User: The target is the retrotransposon gag domain-containing protein from Austropuccinia psidii MF-1: MMGQLTQEVSPRDTSKDPAFKTPSMNAPDSFDGTKAYRLRGFIQYCQLIFHNYQASFFSDKKKVLYSTSFLTGRAGKWIEPYLSNISNEDPFYLLENWKLFETQLFTLFGDPNEVRKAEEELENLRMKESGHVSLYIADFRSLMSRIGDLGERAYIDVYRRGLASRLLEQLASNPGNFDSLQELMEIKLELDTRYHERQKEKGSPQEKKPPISGSNSSKNPQISS

The starting design is a 63-residue minibinder: MKLDKDVAAFLLSEVEGESHEEGMRILIDYFMEAPDDDLDYSIFRVMLAKMSKGLEGIRELLQ

The two are predicted to dock like this:
């Protein structure tokens, strides 16, 4: 099996060798689930290991199994049913999906102050006026996942406050979208797409409108336009 | 996936006599180099047992 992988190391003059071989990283400290403030550090260290040993951690399953080996105490008791020989239902999916595993750890053992920090970041999140709303939505959803259940109305209110002013003006014209955050985001994606298409079309700002019949001379100085 | 008891016995022999920390480093190195899912699983089970109950945990896997 693996017993003969080690090679005999010949003594040699290493005075000129660079210490080029990256030392093996230490294993993560175990996480027992009782000190929530240590969870983010535990996850970040595991991710650093995955980054430094990418060839070994190509699959999410290997990442999850690695990290699970260092769960003890309350955290170990939590994962134990997933590790046992459970009949064939979705429990093994947790062991094959890093993002689900990470999310479950933060939900069950996370730092309540981290949730408060994410709430503060969300309150301060702003879209750039010339930016793409898709990027704002991605950042917003990331913070929602760190916060959890804040309530749909609260999320809608915060989402509106971070929109570029051009999108806020359109929102005032369509007030009926306040019942669903998902619908509001979809509408703003459409509006933003049209905005950026117009910016690509218009190299220059105010093209004059062709005078169609009604020039200003017709009448209303401009109720329209 | 099933625990391969020959793998567990080999890994026990590799970590007997080592400190807990060094034993875990040895197991991690084997885990990182494992070429397939069945071997990954067997090494993982040994790592989990060692973290839980030390060498005695690994010996229980062999029963």
């Amino acid at each position: 099996m693996m017993g003969q992988l080690t090679q005999e190391v010949s003594p040699r003059d290493t005075s000129k060798d660079p210490a080029f071989k990256t030392p093996s990283m230490n294993a993560p400290d175990s996480f027992d689930g009782t000190k929530a403030y240590r969870l983010r550090g535990f996850i970040q260290y595991c991710q650093l290991i995955f980054h430094n040993y990418q060839a070994s951690f190509f699959s999410d399953k290997k990442k999850v199994l690695y990290s699970t080996s260092f769960l003890t105490g309350r955290a170990g008791k939590w994962i134990e049913p997933y590790l046992s020989n459970i009949s064939n239902e979705d429990p093994f999916y947790l062991l094959e999906n890093w993002k689900l595993f990470e999310t479950q750890l933060f939900t069950l053992f996370g730092d309540p102050n981290e949730v408060r920090k994410a709430e503060e970041e969300l309150e301060n999140l702003r879209m750039k006026e010339s930016g793409h709303v898709s990027l704002y939505i991605a950042d917003f959803r990331s913070l929602m996942s760190r916060i959890g259940d804040l309530g749909e109305r609260a999320y809608i209110d915060v989402y509106r406050r971070g929109l570029a002013s051009r999108l806020l003006e359109q929102l005032a014209s369509n007030p009926g979208n306040f019942d669903s955050l998902q619908e509001l985001m979809e509408i703003k994606l459409e509006l933003d797409t049209r905005y950026h298409e117009r910016q690509k079309e218009k190299g220059s700002p105010q093209e004059k409108k062709p005078p169609i019949s009604g020039s200003n001379s017709s009448k209303n100085p401009q109720i329209s336009s | 996936m099933k625990l391969d008891k020959d793998v567990a016995a080999f890994l026990l022999s590799e970590v007997e006599g080592e400190s807990h920390e060094e034993g875990m480093r040895i197991l991690i190195d084997y885990f990182m180099e494992a070429p397939d899912d069945d071997l990954d699983y067997s090494i993982f089970r040994v790592m989990l047992a060692k973290m839980s109950k030390g060498l005695e945990g690994i010996r229980e896997l062999l029963q």

How does it sit on the target?

Model: Mainly through its second and third helices. On binder helix 2, Ile28, Phe31 and Met32 meet an aromatic stretch of the target: Tyr53, Phe57, Tyr66 and Phe70. On helix 3, Asp40, Phe44, Met47 and Leu48 lie along target Lys62, Leu65, Ser69 and Leu83. All structures and binding effects here are computed, with no experimental test.

User: Is binding lost with D36T?

Model: Yes, predicted binding declines. Binder Asp36, in the loop before helix 3, has no steady target contact, yet the threonine candidate cannot be placed reliably. The contacts don't explain this; aspartate may support the loop's shape.

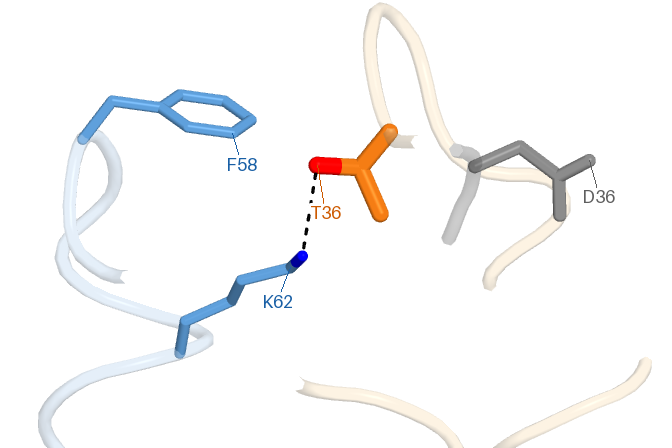
D36T near target Phe58 and Lys62, with the old side chain gray, the new one orange and target residues blue. The close-ups each come from a single predicted structure, whose polar contacts are dashed; some don't hold up in repeat predictions, and the text doesn't count them.

User: Label the M32Q candidate as gain, loss or neutral for binding.

Model: A large predicted loss. Binder Met32 rests against target Tyr53, Ser56 and Phe57, and its backbone hydrogen-bonds to Ser56. With glutamine, no dependable arrangement emerges, perhaps because a polar amide is costly to bury beside those rings.

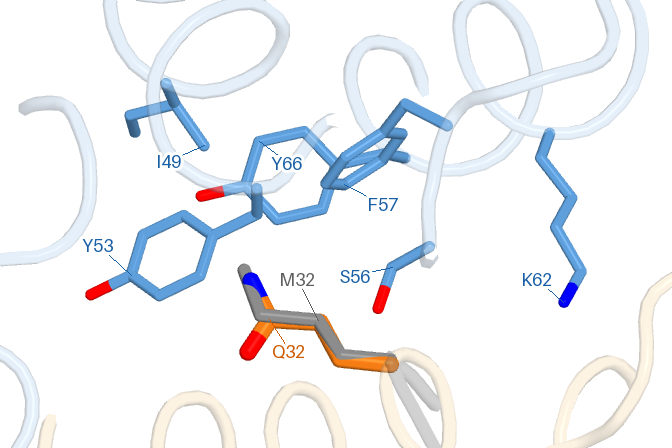
M32Q with target Tyr53, Ser56 and Phe57.

User: Does D40A bring stronger binding than the parent sequence?

Model: Yes, much stronger binding is predicted. Either side chain touches target Lys62, but with alanine the binder shifts, and its Asp37 gains a hydrogen bond to target Ser59 and contact with Lys61. Aspartate makes no salt bridge here, so a small, helix-friendly residue may simply seat better. D40A joins the parent sequence.

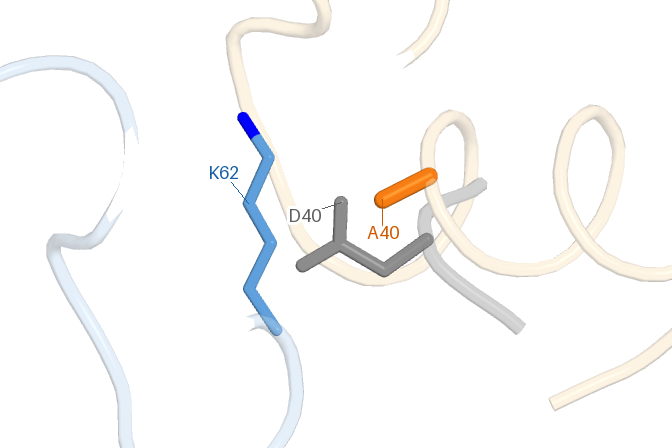
D40A beside target Lys62.

User: Tell me if D4Y compromises binding.

Model: Yes, modelled binding is compromised. Asp4, in the binder's opening loop, only grazes target Met1, and tyrosine finds no lasting partner. The binder shifts and its Phe44 loses target Thr68, though the link to this change is unclear.

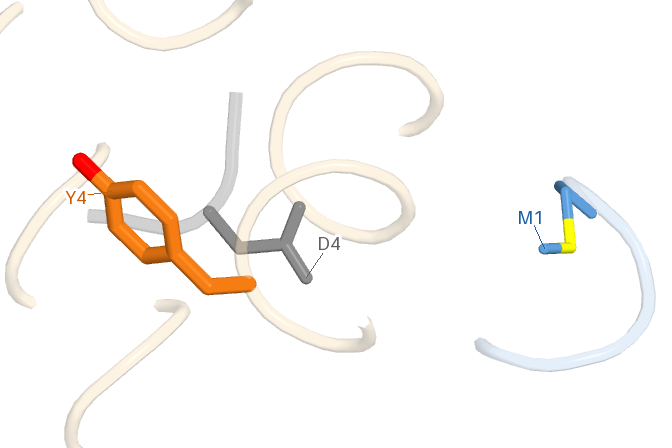
D4Y near target Met1.

User: If we introduce L48F, should we expect the binder to improve?

Model: Yes, a large improvement is expected. Leu48 on binder helix 3 reaches only target Leu83. Phenylalanine keeps that contact and adds Thr68, Ser69, Gly76, Ile79 and Glu80, suggesting that the ring fills a hollow leucine leaves open. L48F is carried forward.

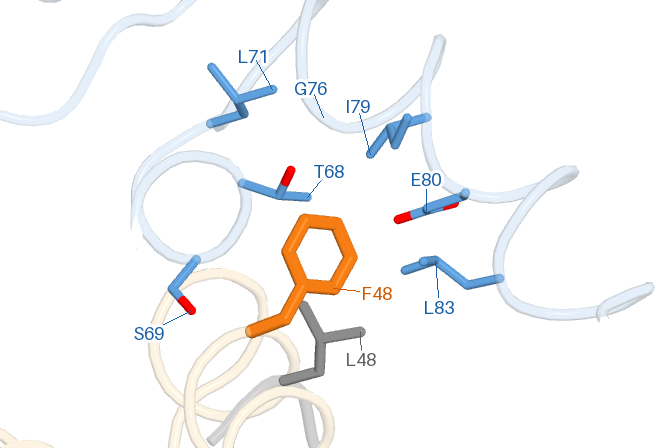
L48F among target Thr68, Ser69, Gly76, Ile79, Glu80 and Leu83.

User: Predict the direction in which F31E shifts affinity.

Model: Downward; predicted affinity drops sharply. Binder Phe31 nestles against target Lys62, Leu65 and Tyr66, with a backbone hydrogen bond to Lys62. Glutamate leaves the binder without a convincing placement, probably because it cannot replace the ring's broad nonpolar face, even with a lysine nearby.

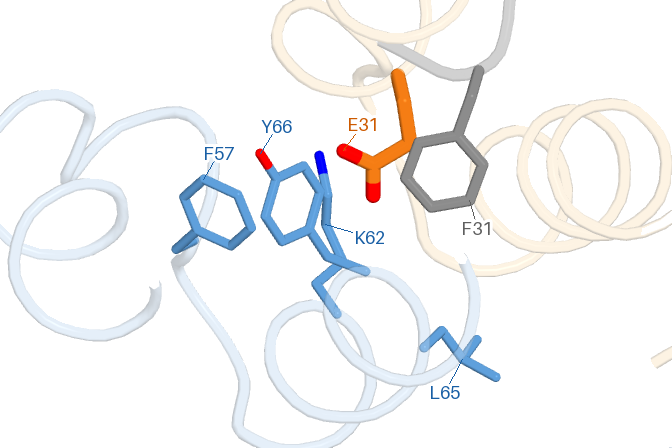
F31E with target Phe57, Lys62, Leu65 and Tyr66.

User: Is binding lost with M51Q?

Model: No, it's predicted to be preserved. Met51 on binder helix 3 leans on target Thr72, whereas glutamine hydrogen-bonds to the backbone of target Leu71. The trade appears even, and the parent sequence keeps methionine.

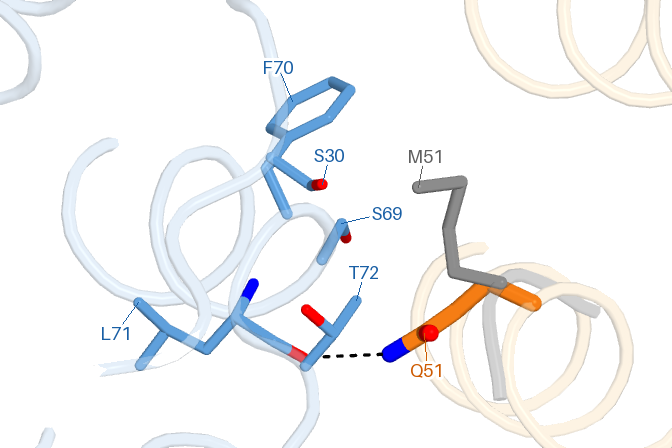
M51Q beside target Leu71 and Thr72.

User: Label Y41I as gain, loss or neutral.

Model: Neutral, as modelled. Tyr41 on binder helix 3 touches target Leu65 and Ile86; isoleucine touches Lys61 and Ile86. As the binder shifts, its Met1 moves from target Lys61 to Ser87, its Ile28 gains Tyr66, and its Phe44 loses Thr68 and Ser69. These may cancel out. Tyrosine stays.

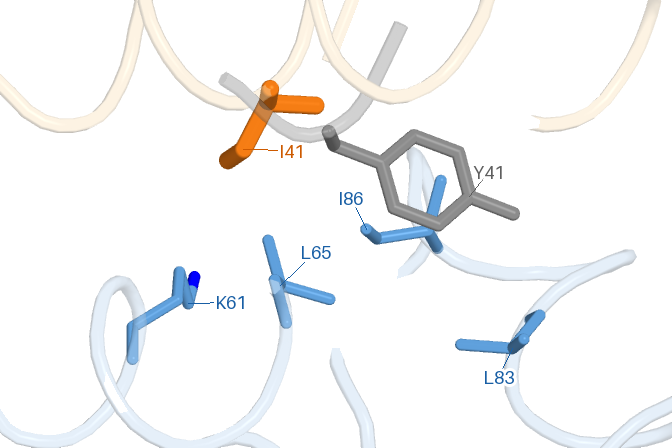
Y41I with target Lys61, Leu65, Leu83 and Ile86.

User: Does Y41E bring stronger binding than the parent sequence?

Model: No, predicted binding is about the same. Glutamate keeps target Ile86 and forms a salt bridge with Lys61, but gives up Leu65, while a shift reshuffles other helix 3 contacts. The charge pair may only repay the cost of shedding water. The change is not kept.

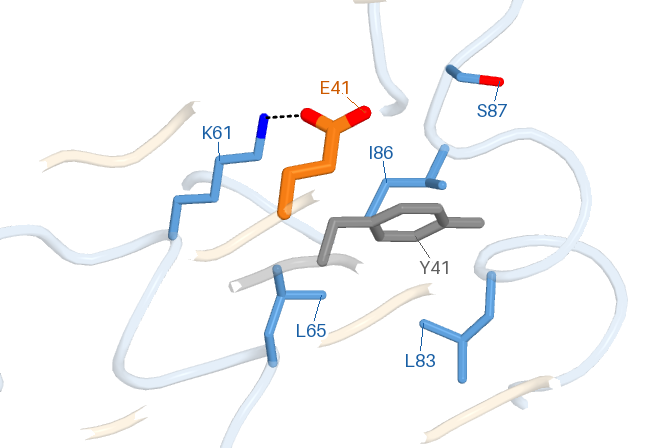
Y41E with target Lys61, Leu65 and Ile86.

User: Tell me if E14R compromises binding.

Model: No, binding is predicted to stay intact. Neither residue at this site on binder helix 1 holds a steady target contact, which may be why reversing the charge matters little. Glu14 remains.

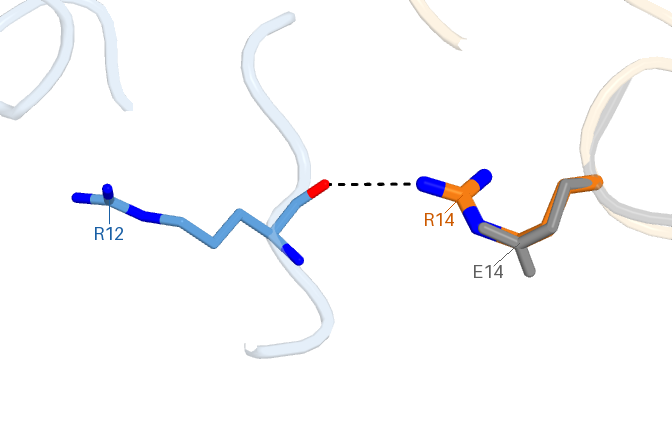
E14R near target Arg12, with the old binder laid onto the new pose.

User: If we introduce F44A, should we expect improvement?

Model: Yes, improvement is expected. Phe44 on binder helix 3 contacts target Leu65, Thr68, Ser69 and Leu83. Alanine retains Leu65, and its backbone hydrogen-bonds to Ser69. Binder Phe31, Arg45 and Met47 gain target Phe57, Ser84 and Phe70 respectively, although binder Phe48 loses Thr68. With a ring already at position 48, less bulk here may let the neighbours settle closer. F44A enters the parent sequence.

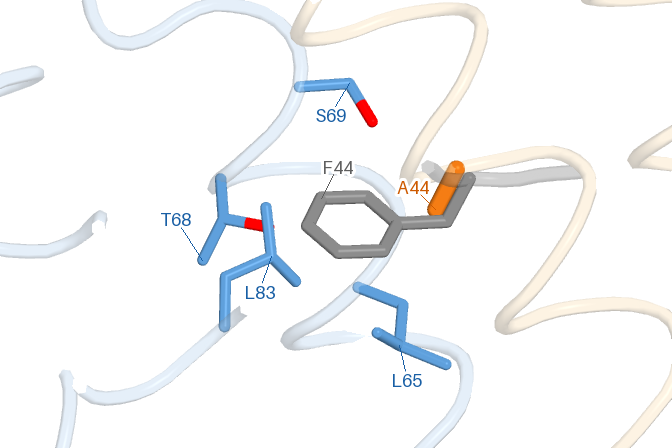
F44A facing target Leu65, Thr68, Ser69 and Leu83.

User: Predict which way M32A shifts affinity.

Model: Neither way; predicted affinity is essentially unchanged. Alanine gives up methionine's packing against target Tyr53, Ser56 and Phe57 but keeps the backbone hydrogen bonds to Ser56 and Lys62. Binder Arg45 also loses target Ser84. The long side chain seems dispensable, so glutamine's penalty may reflect polarity, though that candidate has a different parent sequence. Met32 stays.

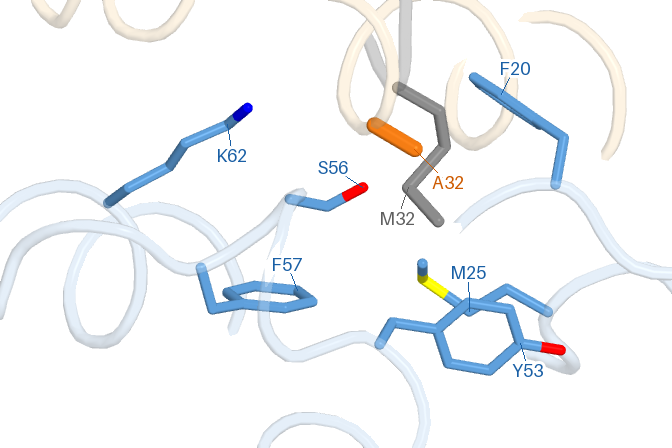
M32A with target Tyr53, Ser56, Phe57 and Lys62.

User: Is binding lost with F48Y?

Model: No, modelled binding is preserved. Tyrosine occupies the same hollow, adding hydrogen bonds to target Glu80 and the Gly76 backbone but losing Ile79. Binder Arg45 and Met51 also let go of target Ser84 and Thr72. The new bonds may just offset the lost packing, and phenylalanine is retained.

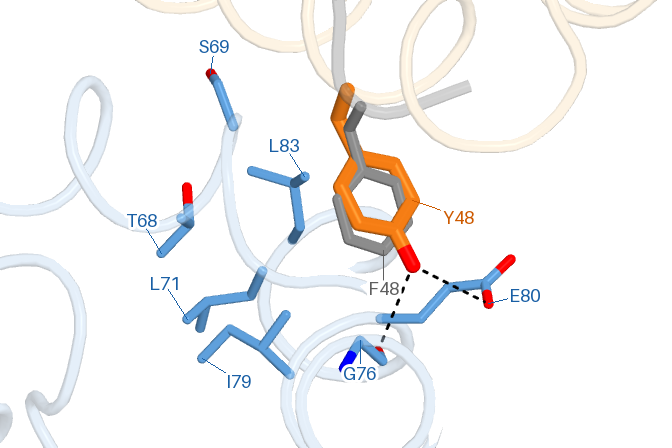
F48Y among target Ser69, Gly76, Ile79, Glu80 and Leu83.

User: Label D37A as gain, loss or neutral.

Model: Neutral, by prediction. At this site on binder helix 3, alanine still touches target Lys61 but drops the hydrogen bond to Ser59. That bond therefore seems unlikely to be the main source of D40A's benefit. Asp37 stays.

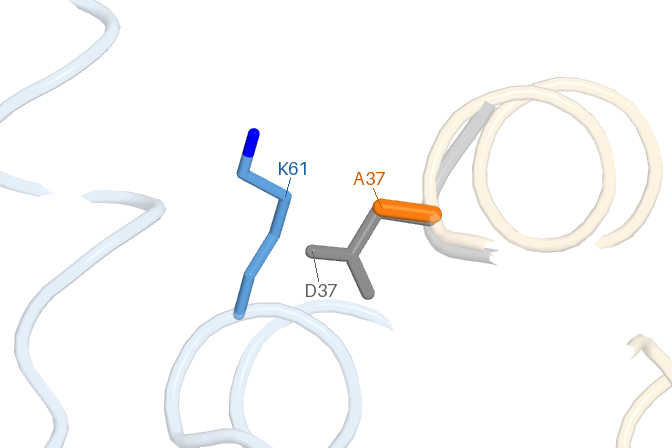
D37A beside target Lys61, with the old binder laid onto the new pose.

User: Does F31I bring stronger binding than the parent sequence?

Model: No, predicted binding weakens greatly. Binder Phe31 now lies against target Phe57, Lys62, Leu65 and Tyr66, and the isoleucine candidate has no trustworthy bound position. Since glutamate also fares badly, the site seems to need a flat aromatic ring, beyond mere hydrophobicity.

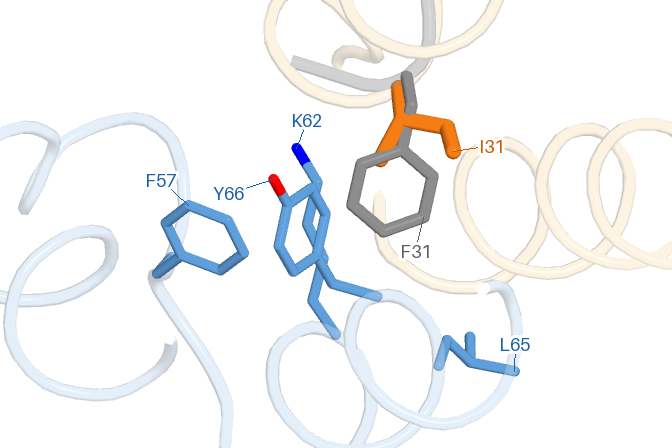
F31I laid onto the earlier design's pose, with target Phe57, Lys62, Leu65 and Tyr66.

User: Which design is best overall?

Model: D40A+F44A+L48F, predicted to bind far better than the start, with a confidently modelled interface: MKLDKDVAAFLLSEVEGESHEEGMRILIDYFMEAPDDDLAYSIARVMFAKMSKGLEGIRELLQ

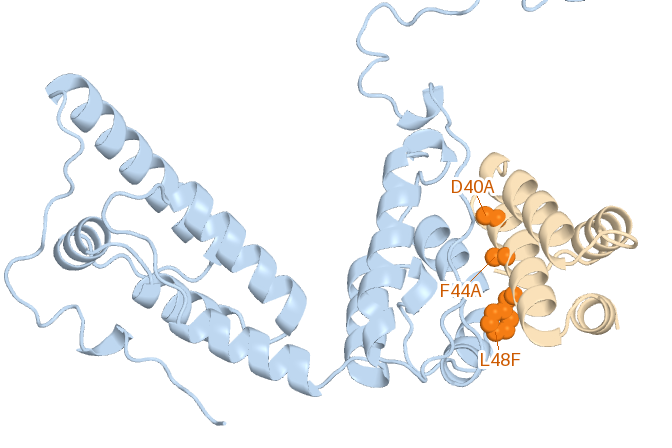
The final complex, with the target pale blue, the binder pale orange and the D40A+F44A+L48F side chains as orange spheres.

User: What does this target want from a binder?

Model: The predictions favor aromatic anchors on binder helices 2 and 3: phenylalanine at 31 against target Phe57, Lys62, Leu65 and Tyr66, and phenylalanine or tyrosine at 48 in the hollow by target Gly76, Glu80 and Leu83. Between them, they favor small side chains, with binder Ala40 facing target Lys62 and binder Ala44 facing Leu65 and Ser69.

Binder position 32 accepts methionine or alanine, both keeping backbone hydrogen bonds to target Ser56 and Lys62. Positions 14, 37, 41 and 51 tolerate the changes tried, and new side-chain hydrogen bonds or salt bridges at 41, 48 or 51 bring no clear predicted gain. The predictions argue against losing the ring at 31, and against glutamine at 32, threonine at 36 and tyrosine at 4.